The starting design was a minibinder of 93 residues, set against an SCP domain-containing protein from flowering plants (Mesangiospermae).

The target sequence, which may be one domain of that protein: MTTTSPWPKTPHKTSSPRAHNAARAQLGINPVGWNQTVAAYAQNYANVRSADCNLEHSHGPSYGENIAEGSGEFTAVDAVRLWVDEKQFYDYDTNSCVGGGECLHYTQVVWRDTAEIGCARVQCQNEWWFVTCNYYPPGNYVGQRPY

The starting binder sequence: MEEIVPFNIKVIEPKEDELPYVYGPLTFIFEDGKLKALLGASQFEFPEDAEKYKGKKLSEEIKELLRKILSGELTYEEFLELKKKLEEEIEKQ

Folding the sequences together gives this model.
Amino acid sequence: MTTTSPWPKTPHKTSSPRAHNAARAQLGINPVGWNQTVAAYAQNYANVRSADCNLEHSHGPSYGENIAEGSGEFTAVDAVRLWVDEKQFYDYDTNSCVGGGECLHYTQVVWRDTAEIGCARVQCQNEWWFVTCNYYPPGNYVGQRPY
Amino acid sequence: MEEIVPFNIKVIEPKEDELPYVYGPLTFIFEDGKLKALLGASQFEFPEDAEKYKGKKLSEEIKELLRKILSGELTYEEFLELKKKLEEEIEKQ
Repeated sequence: MTTTSPWPKTPHKTSSPRAHNAARAQLGINPVGWNQTVAAYAQNYANVRSADCNLEHSHGPSYGENIAEGSGEFTAVDAVRLWVDEKQFYDYDTNSCVGGGECLHYTQVVWRDTAEIGCARVQCQNEWWFVTCNYYPPGNYVGQRPY
Repeated sequence: MEEIVPFNIKVIEPKEDELPYVYGPLTFIFEDGKLKALLGASQFEFPEDAEKYKGKKLSEEIKELLRKILSGELTYEEFLELKKKLEEEIEKQ
């Protein structure tokens, strides 16, 4: 069969940074770049999680981390959109989550000092998708503002 | 109807020879009572601020409740029941 390309699919290295950088540009902060070491970390962890799709962080001390799971055709861009949508719950003046929602997925996306990301997406045995992005330097230090 | 439900457990399960790590907050997104998405973010404390979590461990009961909640195989009503039970177990510990 010759219907499959020998070339890899378009990797997350273009779509995930682009989605992050759309949100970061709204705030006028520097874009993030893709880092293959960070991406390899994310891919290895996604592979581990594909067995059960439990929503668990990798707990690596070197990276910030956003994870997401979704049913249906859940893409990496969908995950970033859900993370960025938490902007509605972030109050900059108090540096806190308000309105009865969480906001720390958004604050990591727009963490000013984060310079590099790497992401991965895998389908689990239950047919849900698991998406993870790792961030270097990490964001979401308690008490610090994202920007 | 979409329900966006925050779930912030500061669950600390230190690795061997590491300072306690704060689990990040979670967001559950339900549509018409069915789970559509789960989100998690990491959060960091500086080591000096993390000392307050020293020696804390999760009971097996709490770990099992977390496993069920995080499996993603819950309706909105089932999630609310398990969340309530988990909060009660955390208060006991």

Every structure and binding outcome described here was computed, and none was measured.

The binder's third strand lay along a target strand, with backbone hydrogen bonds from binder K36 and L38 to target S71 and E69. Binder L39 nestled against target A68, L82, W83 and H105. The binder loop that followed ran past target H57 and H105 and placed its F44 among target Y63, G64, P138 and Y141. This design served as the first lead.

For the first candidate, combining Y21S, G40H and F44L, the predicted binding verdict was unfavorable. Binder Y21 had rested on target H59, the G40 backbone had bonded to target I67 and H105, and F44 had occupied its largely aromatic site. The candidate could not be placed reliably, so its contacts were unknown. Crowding by histidine or the loss of either aromatic ring might have been responsible.

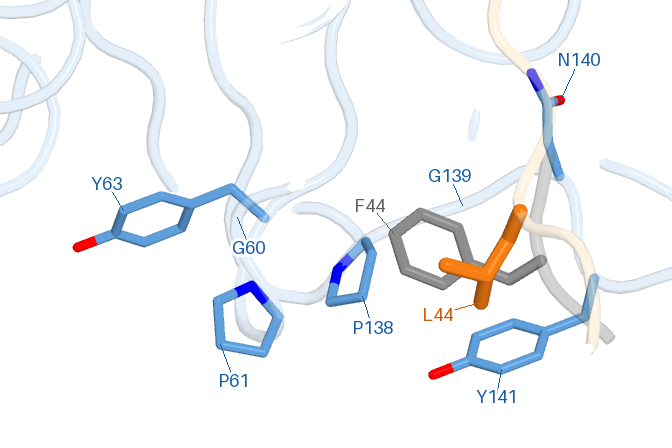
F44L is shown near target Y63, P138 and Y141, with the old side chain gray, the new one orange and target residues blue. Dashes in these pictures mark polar contacts in a single prediction; some don't hold up in repeat predictions, and the text doesn't count them.

The P6L and Q43M variant showed reduced binding in the prediction. Binder P6, in the first strand, had lain against target G100, G101 and E102, while Q43 in the binder loop had touched target L104 and V142. Methionine might seem suited to those nonpolar neighbors, but no dependable arrangement emerged to show which replacement was at fault.

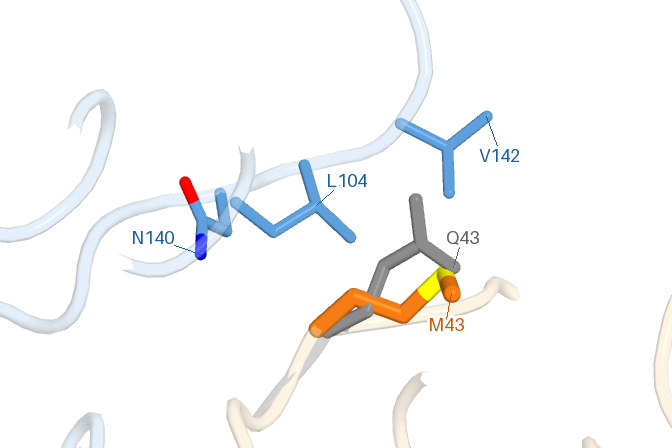
Q43M is shown with target L104, N140 and V142.

When A41S was put into the binder, predicted affinity for the target held. Serine kept this loop position's backbone hydrogen bonds to target H57 and H105. Its hydroxyl added bonds to target N66 and N140 and to the backbone of target E65 and L104, although packing on L104 was lost. A buried hydroxyl must give up its bonds to water, which may have canceled the gain. The replacement was not kept.

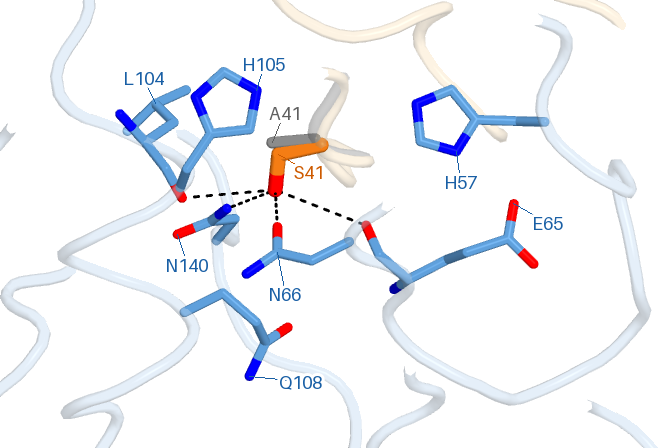
A41S is shown among target H57, E65, N66, L104, H105 and N140.

F44G was flagged as probably looser in computed binding than the current lead. Removing the ring from the binder loop erased its packing against target Y63, G64, P138 and Y141. The backbone bond to target V142 also went, leaving the one to N140. The phenylalanine had probably both covered nonpolar surface and steadied the loop, which a flexible glycine could not do.

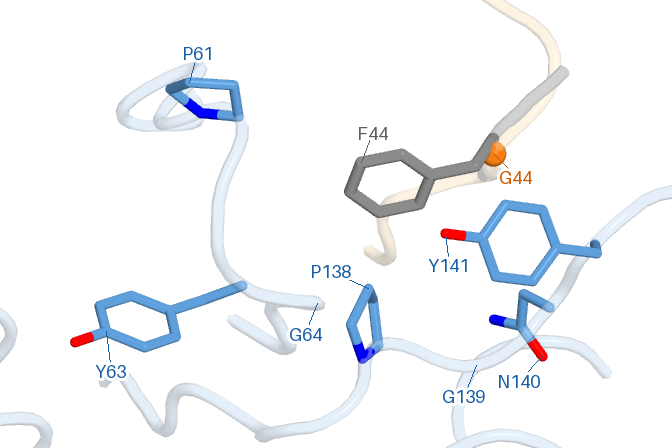
F44G is shown with target Y63, G64, P138, N140 and Y141.

If the binder underwent P6A, Y21R and L38F, its complex was expected to form about as readily. Binder A6 still touched target G101 and E102, though no longer G100, and binder R21 took the tyrosine's place against target H59. In the third strand, F38 preserved the contact with target L55 and the backbone bond to target E69, and also leaned on E69. These positions seemed tolerant of this combination, and the starting design remained the current lead.

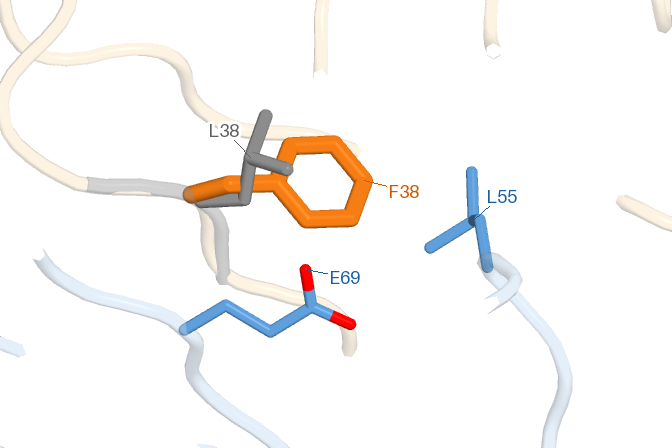
L38F is shown beside target L55 and E69.

With I29M, A41Y and R67Q, the binder was predicted to bind far less tightly. Binder I29, in the second strand, had touched target L82, whereas R67 in the first helix had no consistent partner. Binder A41 had sat close against target L104 and H105. A site that accepted serine may have had no room for tyrosine, but with several replacements and no trustworthy pose, this remained conjecture.

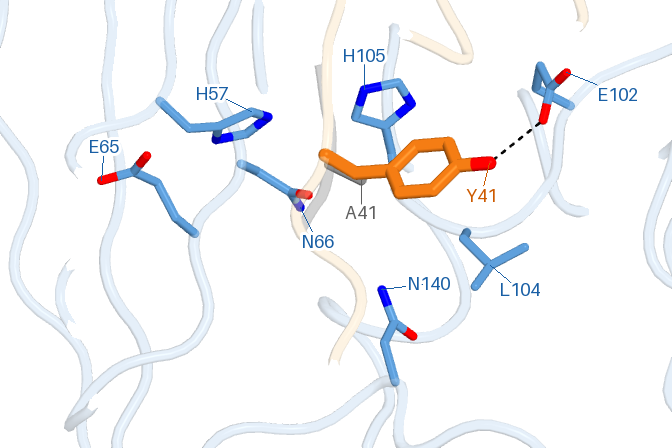
A41Y is shown among target H57, N66, L104, H105 and N140.

For G40I with L70K, the computed verdict on binding was favorable. At the start of the binder loop, isoleucine gave up glycine's backbone bond to target I67, kept the one to H105, and laid its side chain against target L55, H57 and I67. In the first helix, L70 had only grazed target N54 and L55, but lysine formed a salt bridge with target E69 and rested on W128.

Elsewhere, binder I4 met target F89, while binder P6, T27 and L39 lost contacts with target E102, E86 and W83, respectively. The new nonpolar packing and the charge pair were both plausible sources of the gain. Both replacements were carried forward in the new lead.

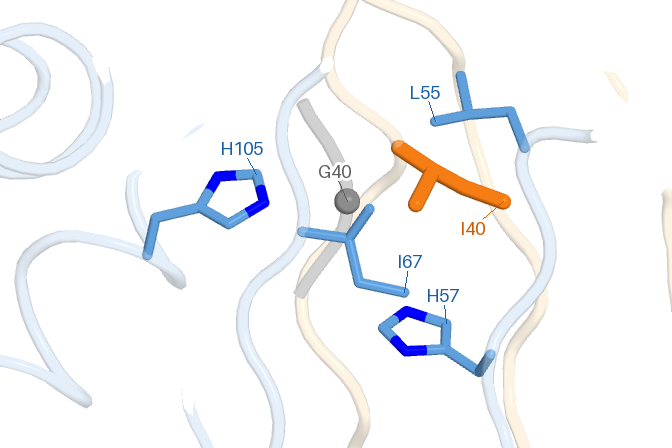
G40I is shown with target L55, H57, I67 and H105.

The variant bearing L39V, F46V and P47L showed greatly reduced binding in the model. Binder L39 had reached target A68, L82 and H105. Farther along the binder, F46 had no lasting contact in the current lead, and P47 merely brushed target V142. No reliable complex was obtained. A valine too short to fill the leucine's place was a reasonable suspect, although losing the proline could also have loosened the loop.

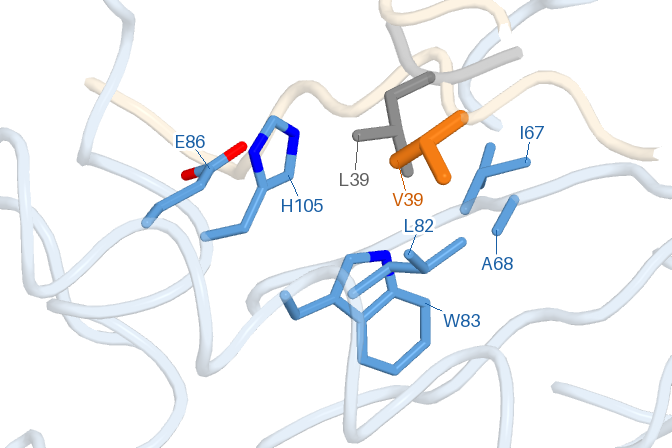
L39V is shown among target A68, L82, W83 and H105.

When P20M was introduced, predicted affinity fell. This binder loop proline had made no regular contact, whereas methionine reached target F89. Binder I12 also met F89 as binder I4 left it, and binder P25 lost target E102. Binder K15 paired with target D85 but came near the like charge of target R81. The new contacts thus came with a wider rearrangement, which may have cost more than they returned.

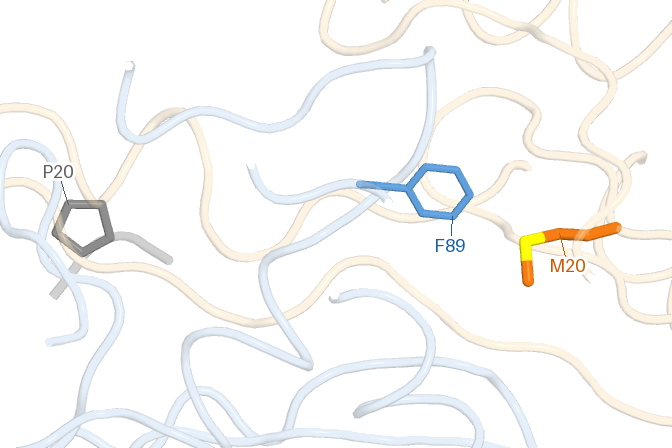
P20M is shown near target F89, with the old binder laid onto the new pose.

A41P was marked by the prediction as probably tighter than the current lead. The residue's backbone bond to target H57 persisted, and the only contact change was that binder L26 left target L55, so the contacts did not explain the gain. Proline restricts backbone rotation and may have held the loop nearer its bound shape. A41P joined G40I and L70K in the current lead.

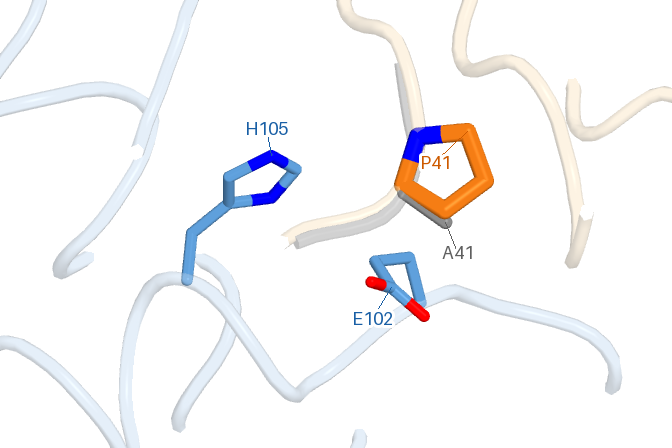
A41P is shown with target E102 and H105.

If the binder took on T27I, its complex was expected to form less readily. Threonine in the second strand had only skimmed target E102 in the current lead, and isoleucine pressed against it. Covering a carboxylate with hydrocarbon can deprive it of water without offering a hydrogen bond in return, which may explain why closer contact did not help.

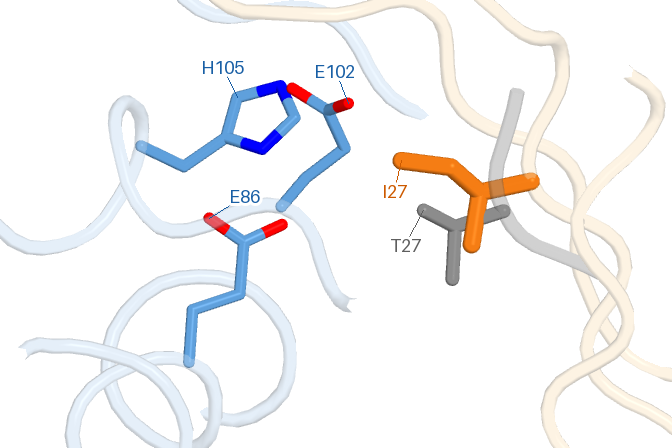
T27I is shown near target E86, E102 and H105.

With F7L, L35V and E45A, the modeled binder appeared to bind more tightly. Binder position 7, in the first strand, had no stable target contact before or after. In the third strand, V35 stayed on target W128 but lost a backbone bond to target S71. Binder E45 had by now come to lie on target P138 and Y141, where binder F44 began, and alanine kept that packing without the backbone bonds to target N140 and V142.

Binder L38 also moved from target L55 to W128, binder P25 met target G101, and binder K63 formed a salt bridge with target E56. Removing a charge from a nonpolar patch may have helped, but no replacement was tested alone. All three entered the current lead.

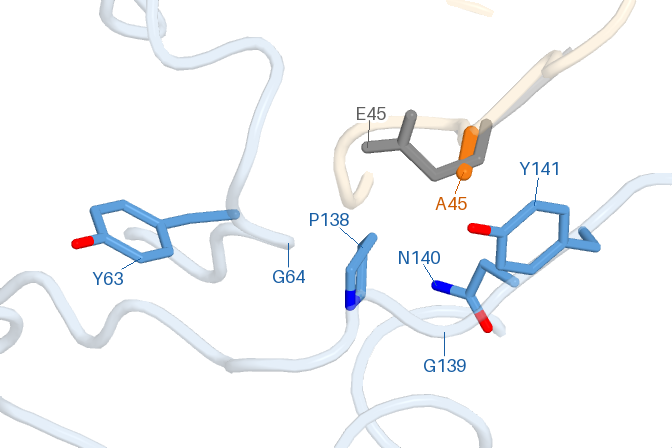
E45A is shown with target Y63, P138, N140 and Y141.

For P20L with A45V, the predicted verdict was strongly unfavorable. Binder position 20 remained without a steady partner. Binder V45 lost the alanine's seat on target P138 and Y141 and scarcely reached V142. Binder Q43 gained a backbone bond to target N140, but the bridge from binder K63 to target E56 disappeared. Branched valine may have fitted poorly, though the earlier P20M result suggested that losing that proline could also have contributed.

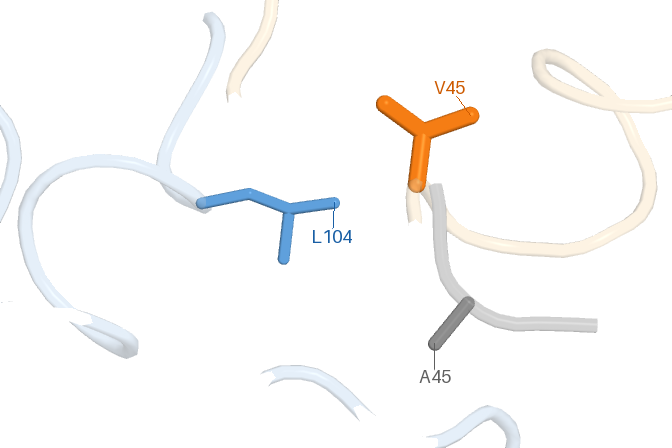
A45V is shown near target L104, with the old binder laid onto the new pose.

The A37Y and I40K variant showed sharply reduced computed binding. Binder A37, in the third strand, had faced target F74, and binder I40 had lain against target L55, E56, H57 and I67. The candidate found no convincing position on the target. Tyrosine could have crowded the paired strands, or lysine could have brought a charge into a partly buried site.

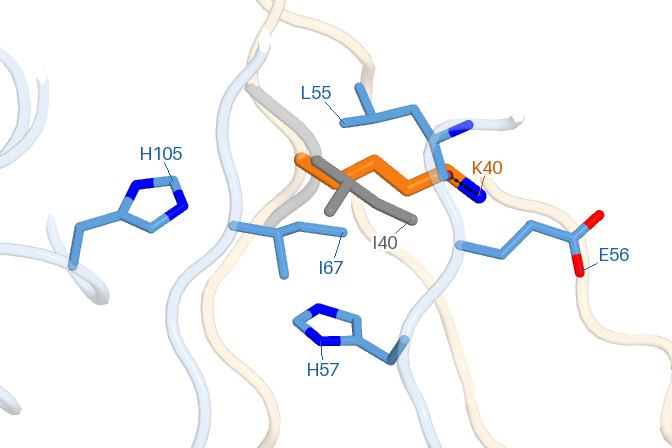
I40K is shown among target L55, E56, H57, I67 and H105.

When L19K, I40E and F46S were put into the binder, predicted affinity fell steeply. Binder E40 still touched target L55, H57 and I67, and added hydrogen bonds to target H57, H105 and the I67 backbone. In the binder loops, K19 gained a backbone bond to target H59 where leucine had no steady contact, and S46 lost a faint contact with target V142.

Nearby, binder L39 left target H105, and binder S42 traded its bonds to target E65 and N66 for one to E102. The cost of burying glutamate and disturbing its neighbors may have outweighed the added bonds, though the other replacements could have shared the blame.

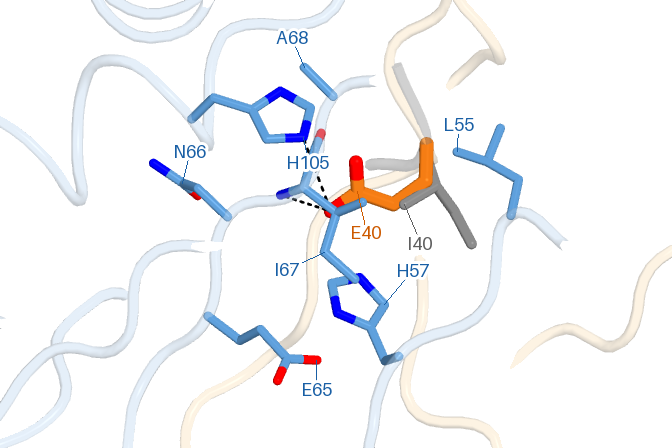
I40E is shown with target L55, H57, E65, N66, I67 and H105.

L39F was flagged as probably far looser in predicted binding than the current lead. In the third strand, phenylalanine touched the same target residues as leucine: A68, L82, W83 and H105. Binder V35, L38 and F46 even gained contacts with target S71, L55 and Y141, respectively. The contacts therefore did not account for the loss, and the rigid, larger ring may simply have been a poor shape for this hollow.

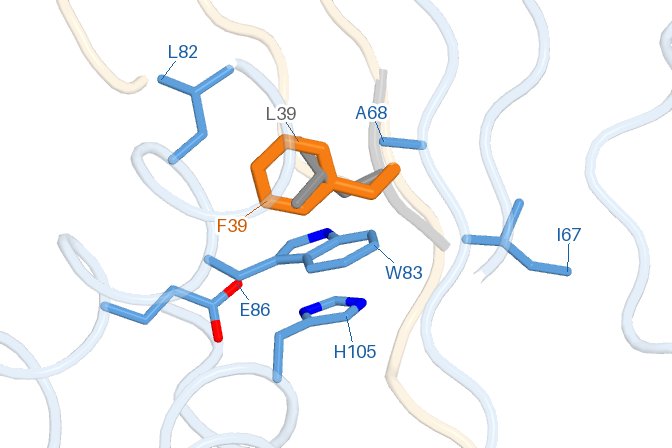
L39F is shown among target A68, L82, W83 and H105.

The best design overall carried F7L, L35V, G40I, A41P, E45A and L70K. It was predicted to bind far better than the start, with a confidently modeled interface.

The final binder sequence: MEEIVPLNIKVIEPKEDELPYVYGPLTFIFEDGKVKALLIPSQFAFPEDAEKYKGKKLSEEIKELLRKIKSGELTYEEFLELKKKLEEEIEKQ

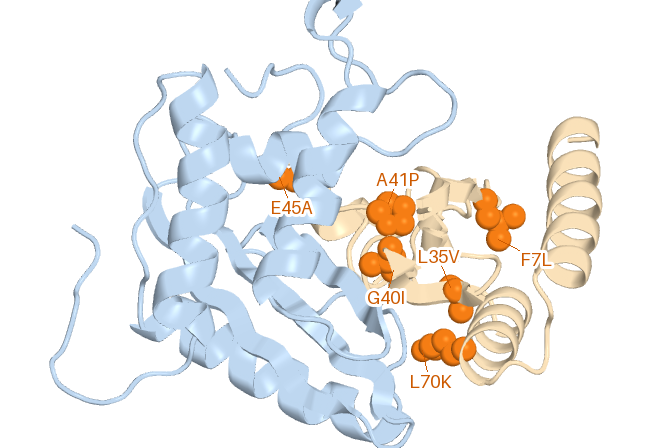
The whole final complex is shown with the target pale blue, the binder pale orange and the side chains that differ from the start as orange spheres.

The predictions favored a binder that paired its backbone at positions 36 and 38 with target S71 and E69, then followed with closely fitted aliphatic side chains. Leucine was preferred at binder position 39, facing target A68, L82, W83 and H105, and isoleucine at 40, facing target L55, H57 and I67. Proline at 41 was the only replacement to improve predicted binding on its own.

In the final binder loop, S42 bonded to target N66 and N140, Q43 paired with the target E65 backbone, F44 covered target L104 and V142, and a small A45 sat on target P138 and Y141. From the helix, binder K63 and K70 met the negative charges of target E56 and E69.

The predictions disfavored an aromatic ring at binder position 39, isoleucine at 27, loss of the proline at 20 and, in the starting design, glycine at 44. On the less certain evidence of combined replacements, they also disfavored a charge at 40, tyrosine at 37 or 41, and valine at 39 or 45. Added contacts were often not enough, and side-chain fit and loop shape appeared to matter more.